# Side chains at the interface of a cytidine deaminase minibinder

A tryptophan in a loop marks one edge of this site on an Actinomycetes cytidine deaminase. Beside it lie strands bearing both hydrophobic and charged side chains, and beyond them a helix near the N-terminus.

Target sequence: MNFPDADADLLATATRLLAEAHTPGRHEVAAAMRGADGRIHTGVHVEGSARRTSICAEGIALGSAITAGARDITTIVAVHYKPADRLRVIAPCGVCRDLMFDYCPDAHVYVYEPPAGELPDGTMPGGGWEPGTALRLPVSDLMPYKTRRRW

Starting minibinder, 76 residues: QNLKSKKYKEFIKELRKRLKKYAKEGKSYNEMYKGAKKLLREFYGKNPSSKFPLAAAYLLVNFYYEKGRKYREARQ

Structure prediction before any mutation:
């Protein structure tokens, strides 16, 4: 699996946004997306009082990109900061997978599921942060057999 | 506030540079983690007031460790 150097900028942008916006229970996820023109678009998860009214960070990032005139998203990453001081890459939820498939099925998205356990010296607050297996996959791989929309 | 500061931006910039180098050298996770913690201490001391720079550092260590997998395998 090859992780392009430019994706570190995307990850750093998402983490900085989340550092600024993080509010437990309301704003715990940030996303960043890069368009073909190299511009980065961002979003923060918005928690609603009914769970199905919440707006995913990826949805807001995509909406921001489209509003700004972007049409070709190439790379997507989302990060979650838990109240126990754990920051990690997270895979998109099912709603965001479906939306991203419709608009940018060929974009690459980071899917990250850290294994359990402690860091080598145990200093990551709130339990283990350990090396995980991050995958950089086409969005289309997250919804096998979904038909591409022709609009 | 400290996360918007020039210090945080400089820390992340330097950290990414070191981690990129470590990854190409095929460093182990422990080596990369220790290097990141050393840099964190240089910028923020032993007991920083915010936990976020440490959390961000570990996320970047994980990113560059995975990016470095092929280099480690080639050197084994």
């Amino acid at each position: 699996m090859n992780f392009p150097d430019a994706d570190a900028d995307l990850l750093a942008t998402a983490t900085r946004l989340l550092a600024e916006a993080h509010t437990p229970g309301r704003h715990e996820v940030a996303a960043a997306m890069r368009g073909a023109d190299g511009r980065i678009h961002t979003g923060v998860h918005v928690e609603g009082s009914a769970r199905r009214t919440s707006i995913c960070a990826e949805g807001i990032a995509l909406g921001s990109a489209i509003t700004a005139g972007a049409r070709d998203i190439t790379t997507i990453v989302a990060v979650h900061y838990k109240p126990a001081d754990r920051l990690r890459v997270i895979a998109p939820c099912g709603v965001c997978r479906d939306l991203m498939f419709d608009y940018c099925p060929d974009a690459h998205v980071y899917v990250y599921e850290p294994p359990a356990g402690e860091l080598p010296d145990g200093t990551m607050p709130g339990g283990g942060w350990e090396p995980g297996t991050a995958l950089r996959l086409p969005v289309s791989d997250l919804m096998p057999y979904k038909t591409r929309r022709r609009w | 506030q400290n996360l918007k500061s020039k210090k945080y931006k400089e820390f992340i910039k330097e950290l990414r540079k070191r981690l990129k180098k470590y990854a190409k050298e095929g460093k182990s996770y422990n080596e990369m983690y220790k290097g990141a913690k050393k840099l964190l201490r240089e910028f923020y001391g032993k007991n920083p007031s915010s936990k976020f720079p440490l959390a961000a550092a570990y996320l970047l260590v994980n990113f560059y460790y995975e990016k470095g997998r092929k280099y480690r395998e080639a050197r084994q």

All structures and changes in binding described here came from computation, not measurement. In the starting design, the binder's third helix laid Phe52, Leu59 and Phe63 against the target's helix and strands, with its first helix alongside. Each variant was made from the best design so far, and all mutations were in the binder.

## Variant 1

Tyr33 to Lys in helix 2 and Arg75 to Asn in helix 3 gave a far better predicted binder, and both were kept. Neither position steadily touched the target before or after, so any effect was presumably indirect. Elsewhere, binder Lys51 gained a salt bridge to target Asp85, and binder Glu66 reached target Ala134.

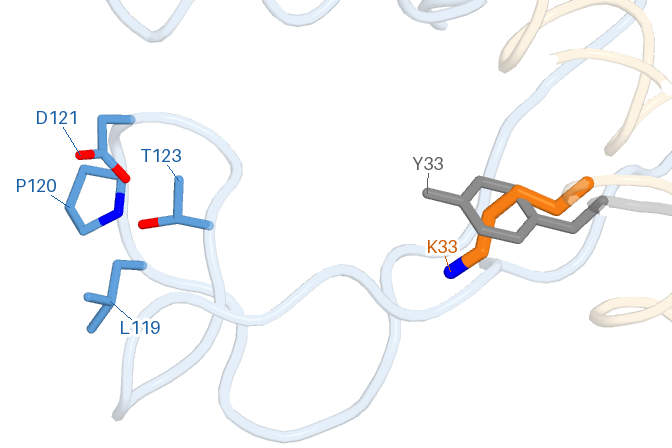
Tyr33 to Lys, with the old side chain gray, the new one orange, and target Leu119, Pro120, Asp121 and Thr123 blue. Here and below, any dashes link polar atoms that lie close in one sampled model; the text goes by what most predictions agree on, which may be fewer bonds.

## Variant 2

Arg16 to Lys in helix 1, with Ala55 to Ser in helix 3, made a far poorer predicted binder. Arg16 had formed a salt bridge with target Asp9, while Ala55 grazed target Tyr81, Asp85 and Leu87. The variant could not be placed reliably, leaving the cost of such mild mutations unexplained.

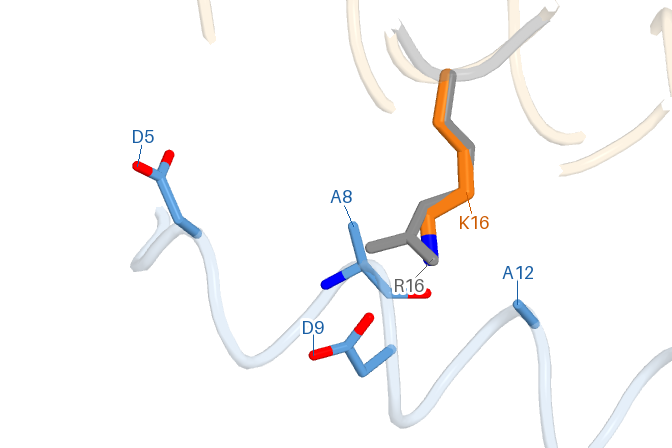
Arg16 to Lys, overlaid on the earlier pose, near target Ala8 and Asp9.

## Variant 3

With Ala55 to Lys and Glu66 to Ile, both in helix 3, predicted binding was far poorer. The binder sat differently: Lys55 paired with target Asp5, and position 66 left target Phe3 and Ala134 for Arg16, Ala19 and Glu20. The original arrangement apparently suited this pair badly.

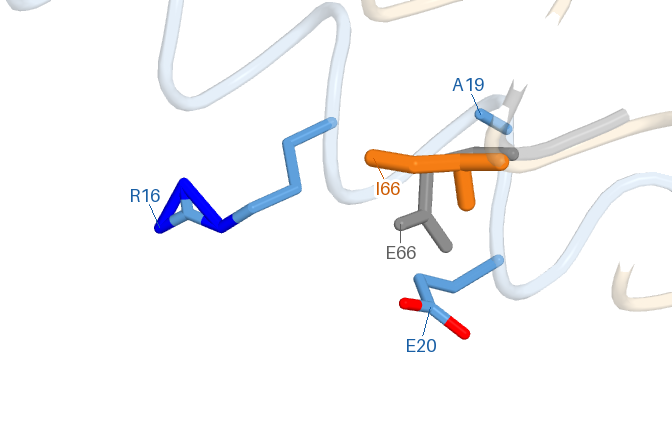
Glu66 to Ile, with the old binder overlaid on the new pose, near target Arg16, Ala19 and Glu20.

## Variant 4

Ala55 to Leu and Arg69 to Ala, in helix 3, left predicted binding about the same and were not kept. Leu55 settled against target Tyr81 and Leu87, while position 69 lost a glancing contact with target Thr133. Binder Lys51 stopped packing against target Asp85, so gains and losses may have cancelled.

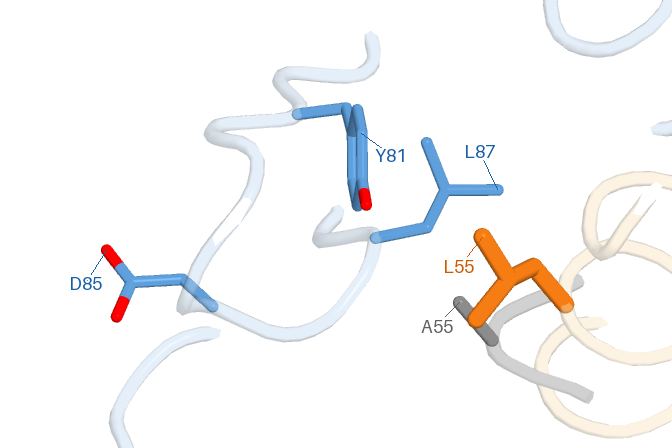
Ala55 to Leu beside target Tyr81, Asp85 and Leu87.

## Variant 5

Pairing Arg16 to Met with Arg41 to Glu produced a comparable predicted binder, so the best design so far stood. Met16 still lay against target Ala8 and Asp9 but without the salt bridge, suggesting that the charge was dispensable. Position 41, in helix 2, had no steady contact either way.

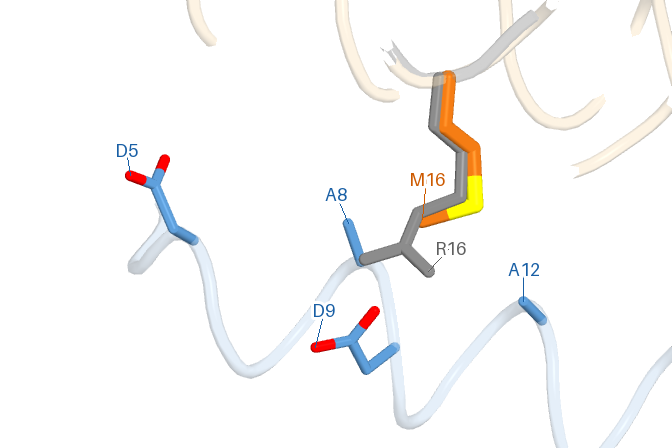
Arg16 to Met beside target Asp5, Ala8, Asp9 and Ala12.

## Variant 6

Ile12 to Phe in helix 1 and Leu59 to Arg in helix 3 yielded a far poorer predicted binder, with no dependable placement. Ile12 had only brushed target Ala12, whereas Leu59 had nestled against target Leu11, Leu87 and Arg88. A positive charge between two leucines and an arginine was plausibly costly, though Phe12 may have contributed.

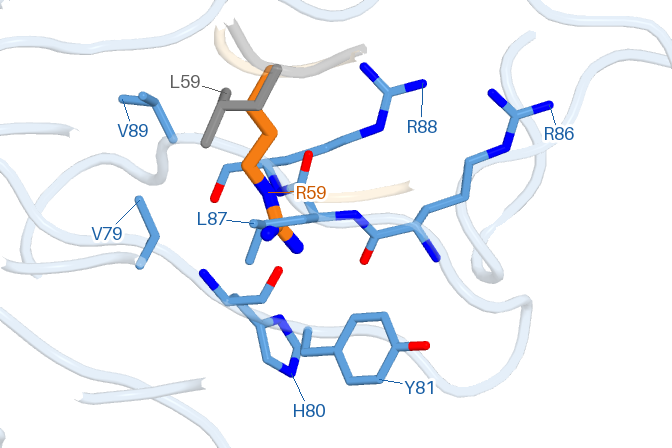
Leu59 to Arg, overlaid on the earlier pose, near target Val79, Leu87 and Arg88.

## Variant 7

Tyr8 to Phe in helix 1 and Tyr58 to Glu in helix 3 made a better predicted binder, and both were carried forward. Tyr8 had touched target Arg16; Phe8 also covered Thr15 and Ala19 on that helix. Tyr58 had lacked a steady partner, but Glu58 formed salt bridges with target Arg86 and Arg88 and lay against target Trp129. The wider nonpolar contact, the charge pairing or both could account for the gain.

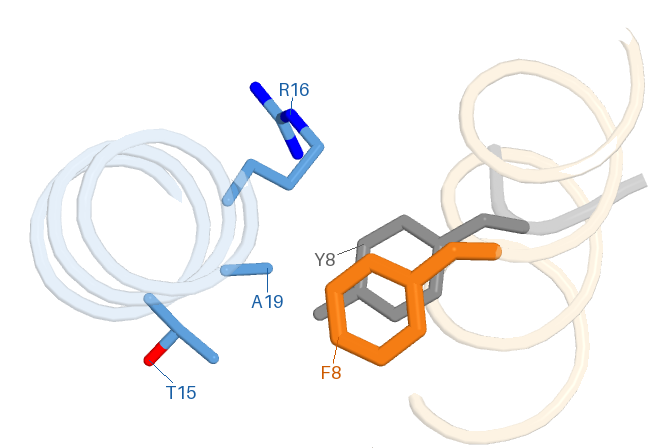
Tyr8 to Phe beside target Thr15, Arg16 and Ala19.

## Variant 8

Combining Lys33 to Tyr with Phe52 to Ala gave a far poorer predicted binder. Phe52 had spanned target Leu18, Ala19, Tyr81 and Leu87, and alanine held none of them. The binder shifted, taking position 33 from target Trp129 to Met1. Losing the ring probably removed an anchor, but the variant also reversed a mutation kept earlier.

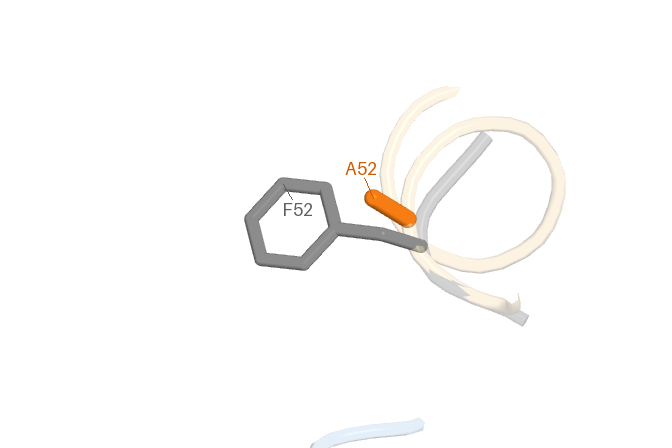
Phe52 to Ala, with the old binder overlaid on the new pose and no target residue close enough to draw.

## Variant 9

After Arg16 to Met and Glu58 to Val, predicted binding was essentially unchanged, and the pair was set aside. Both positions lost their salt bridges, but Met16 rested on target Ala8 and Ala12, and Val58 on target Gly128 and Trp129. Nonpolar contact may have made up the difference.

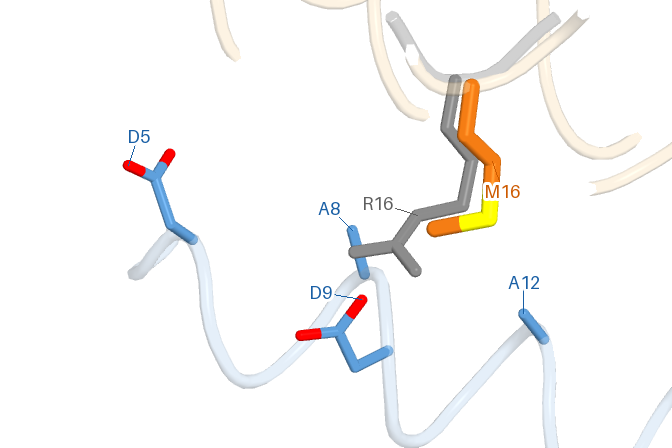
Arg16 to Met near target Ala8, Asp9 and Ala12.

## Variant 10

The variant carrying Ala55 to Phe and Val61 to Ile, in helix 3, was a far poorer predicted binder. Position 61 stayed on target Trp129, while position 55 kept target Tyr81 and Arg86 but lost Leu87. Binder Glu58 also lost its salt bridge to target Arg88, perhaps because the added bulk disturbed the fit against the strands.

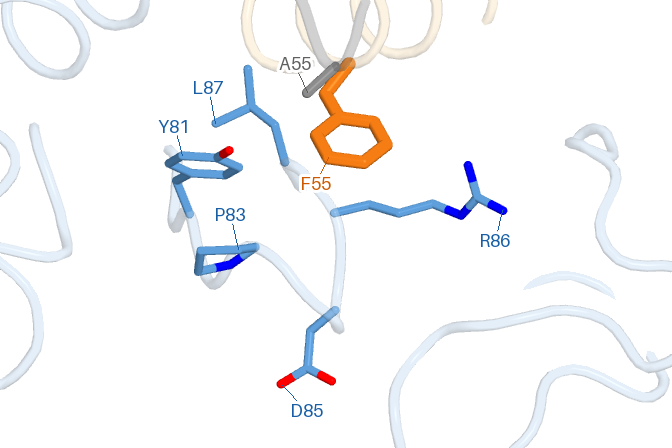
Ala55 to Phe beside target Tyr81, Asp85, Arg86 and Leu87.

## Variant 11

Leu59 to Tyr and Phe63 to Tyr led to a far poorer predicted binder whose position was uncertain. Both original residues had pressed on target Leu11, with Phe63 also meeting target Phe3, Asp7, Ala8 and Tyr110. This largely hydrophobic patch may have lacked room for extra bulk or partners for buried hydroxyls.

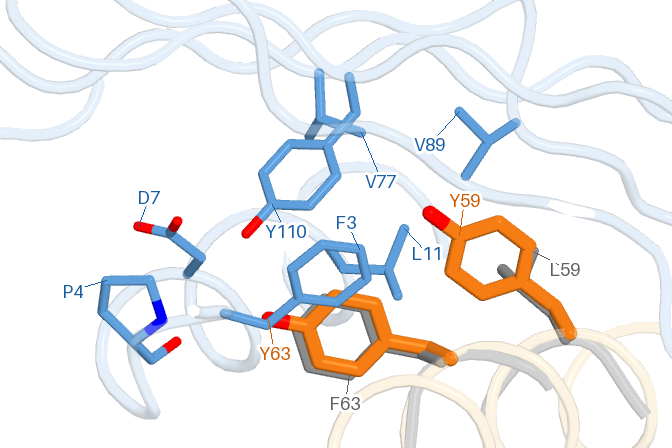
Leu59 to Tyr and Phe63 to Tyr, overlaid on the earlier pose, near target Phe3, Leu11 and Tyr110.

## Variant 12

Arg16 to Met and Ala23 to Val, in helix 1, produced a better predicted binder that became the best design so far. Met16 gave up the salt bridge to target Asp9 while staying on Ala8 and Ala12. Val23 reached target Phe3, where alanine had made no steady contact, and binder Lys20 joined it there. Since two earlier pairings with Met16 had changed little, Val23 seemed the likelier contributor, although it was never tested alone.

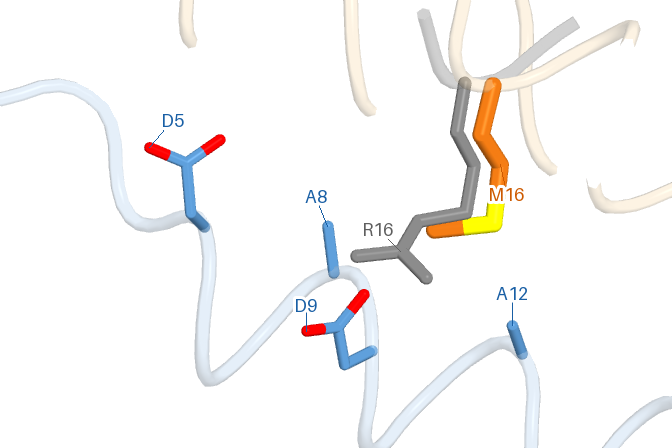
Arg16 to Met with target Asp5, Ala8, Asp9 and Ala12.

## Variant 13

With Ala55 to Met and Glu58 to Tyr, the design was a poorer predicted binder. Met55 left target Tyr81 and spread across Asp85, Arg86, Leu87 and Trp129. Tyr58 retained target Trp129 but lost both arginine salt bridges, a loss that the wider packing apparently did not repay.

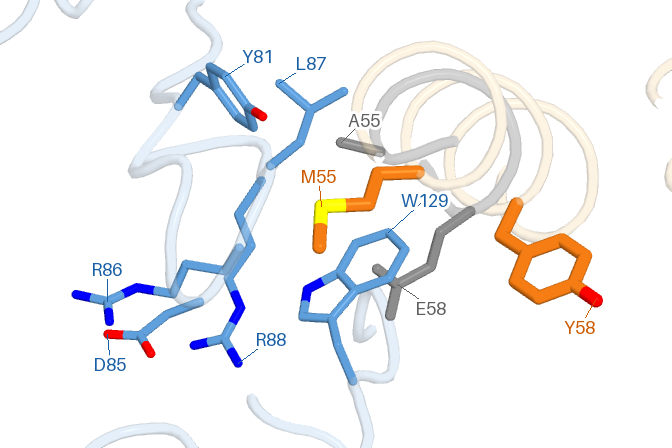
Ala55 to Met and Glu58 to Tyr beside target Arg86, Leu87, Arg88 and Trp129.

## Variant 14

Phe52 to His together with Phe63 to Val made a far poorer predicted binder, and no trustworthy arrangement emerged. Histidine brought polarity to a position that had faced target Leu18 and Leu87. Valine was probably too short to replace the ring against target Leu11 and Tyr110.

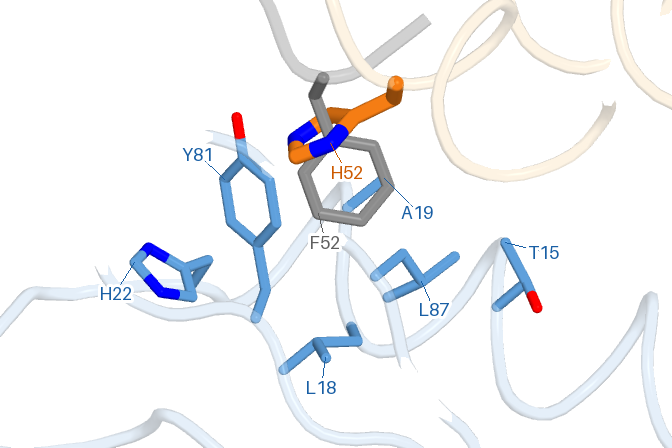
Phe52 to His with target Leu18, Ala19, Tyr81 and Leu87.

## Variant 15

Phe8 to Asn, with Tyr29 to Val in helix 2, left predicted binding far poorer. Asn8 merely grazed target Ala19, where phenylalanine had also covered Thr15 and Arg16. Val29 lost the tyrosine's hold on target Trp129, Glu130 and Pro131. The smaller side chains seemed unable to reach across to the two flanks of the site.

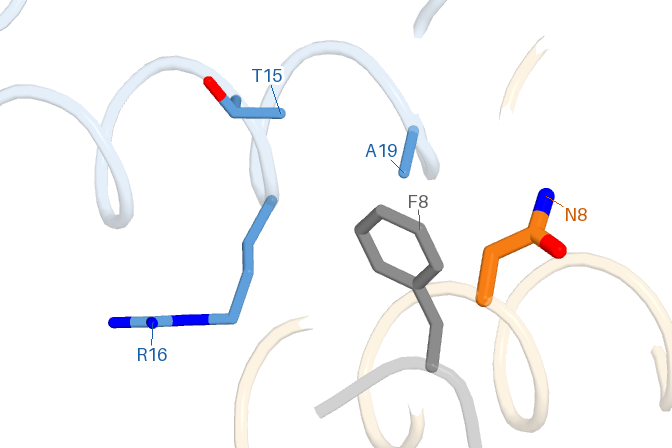
Phe8 to Asn beside target Thr15, Arg16 and Ala19.

## Variant 16

Lys20 to Gln in helix 1 and Glu58 to Asp resulted in a poorer predicted binder. Lys20 had lain on target Phe3 and paired with target Asp5; neutral glutamine hardly touched either. Asp58 kept its charge but had no steady partner, suggesting that it was too short to reach the target's arginines.

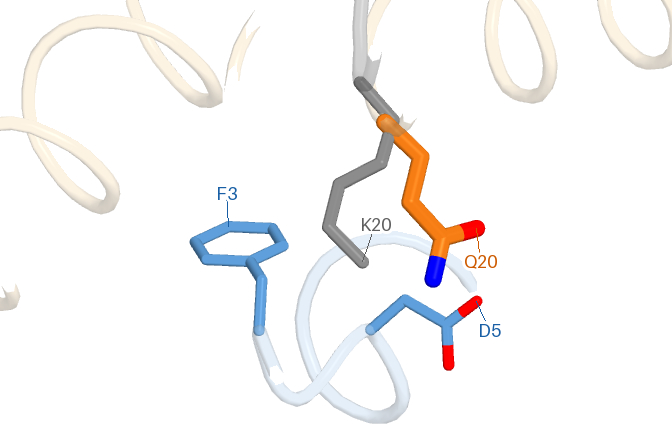
Lys20 to Gln beside target Phe3 and Asp5.

## Variant 17

Mutating Phe52 to Pro and Phe63 to Tyr gave a far poorer predicted binder that could not be positioned with confidence. Proline removed the ring between target Leu18 and Tyr81 and may have altered the helix. Tyrosine again added a hydroxyl at the position facing target Leu11, though its own cost remained unknown.

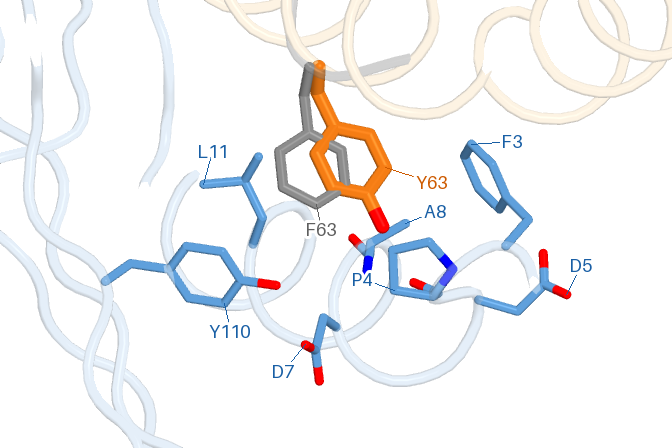
Phe63 to Tyr, overlaid on the earlier pose, near target Asp7, Leu11 and Tyr110.

## Variant 18

Ala55 to Leu, this time with Ala57 to Gly, yielded a poorer predicted binder. Leu55 kept target Tyr81 and exchanged Arg86 for Leu87. Position 57 lost its light touch on target Trp129, and binder Tyr29 also came off that residue. As leucine had been tolerated in variant 4, glycine loosening helix 3 was a plausible cause.

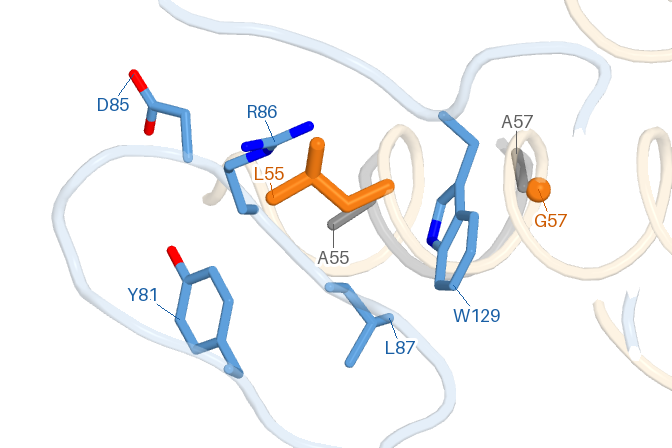
Ala55 to Leu and Ala57 to Gly near target Tyr81, Leu87 and Trp129.

## Variant 19

Ala57 to Lys and Glu58 to Asp made for a far poorer predicted binder, with no reliable placement. Ala57 had skimmed target Trp129, and Glu58 had bridged target Arg86 and Arg88. Lysine may have crowded the tryptophan while aspartate fell short of the arginines.

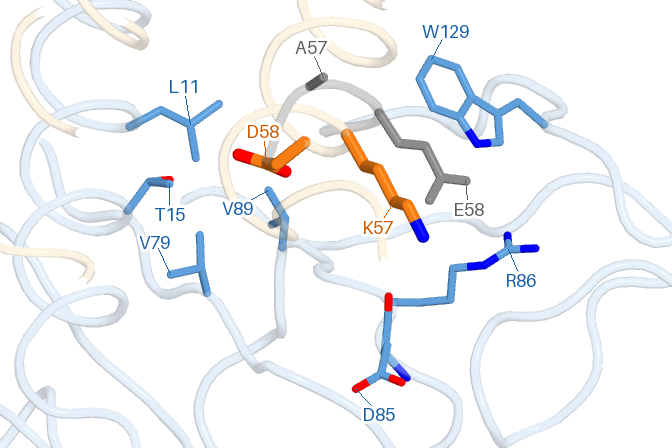
Ala57 to Lys and Glu58 to Asp, overlaid on the earlier pose, near target Asp85, Arg86 and Trp129.

## The best design and what the target wants

Variant 12 ranked best overall and was a far better predicted binder than the start, with a confidently modelled interface. It carried Tyr8 to Phe, Arg16 to Met, Ala23 to Val, Tyr33 to Lys, Tyr58 to Glu and Arg75 to Asn.

Final sequence: QNLKSKKFKEFIKELMKRLKKYVKEGKSYNEMKKGAKKLLREFYGKNPSSKFPLAAAELLVNFYYEKGRKYREANQ

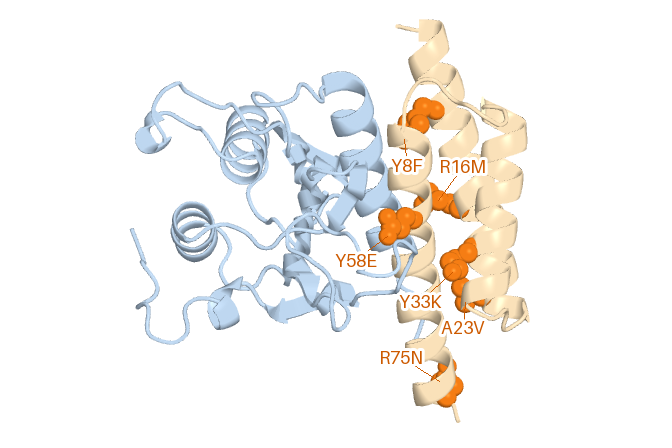
The final complex, with the target pale blue, the binder pale orange and side chains that differ from the start as orange spheres.

Mutations always came in pairs, so preferences at single positions are inferences. The predictions favored a hydrophobic core on binder helix 3: Phe52 against target Leu18, Ala19, Tyr81 and Leu87, Leu59 between target Leu11 and Leu87, and Phe63 against target Leu11 and Tyr110. On the flanks they favored aromatic rings, with binder Phe8 on the target's helix and binder Tyr29 on the Trp129 loop. Binder Met16 and Val23 supplied nonpolar contact with the target's helical alanines and Phe3, respectively.

The favored charges complemented the target: binder Lys20 faced Asp5, binder Lys51 faced Asp85, and binder Glu58 reached Arg86 and Arg88, although valine at 58 was tolerated in one pairing. Alanine remained the safest choice at binder positions 55 and 57. The predictions argued against crowding those positions, shortening Glu58 to aspartate, shrinking the aromatic anchors, or putting polar or charged groups into the hydrophobic core.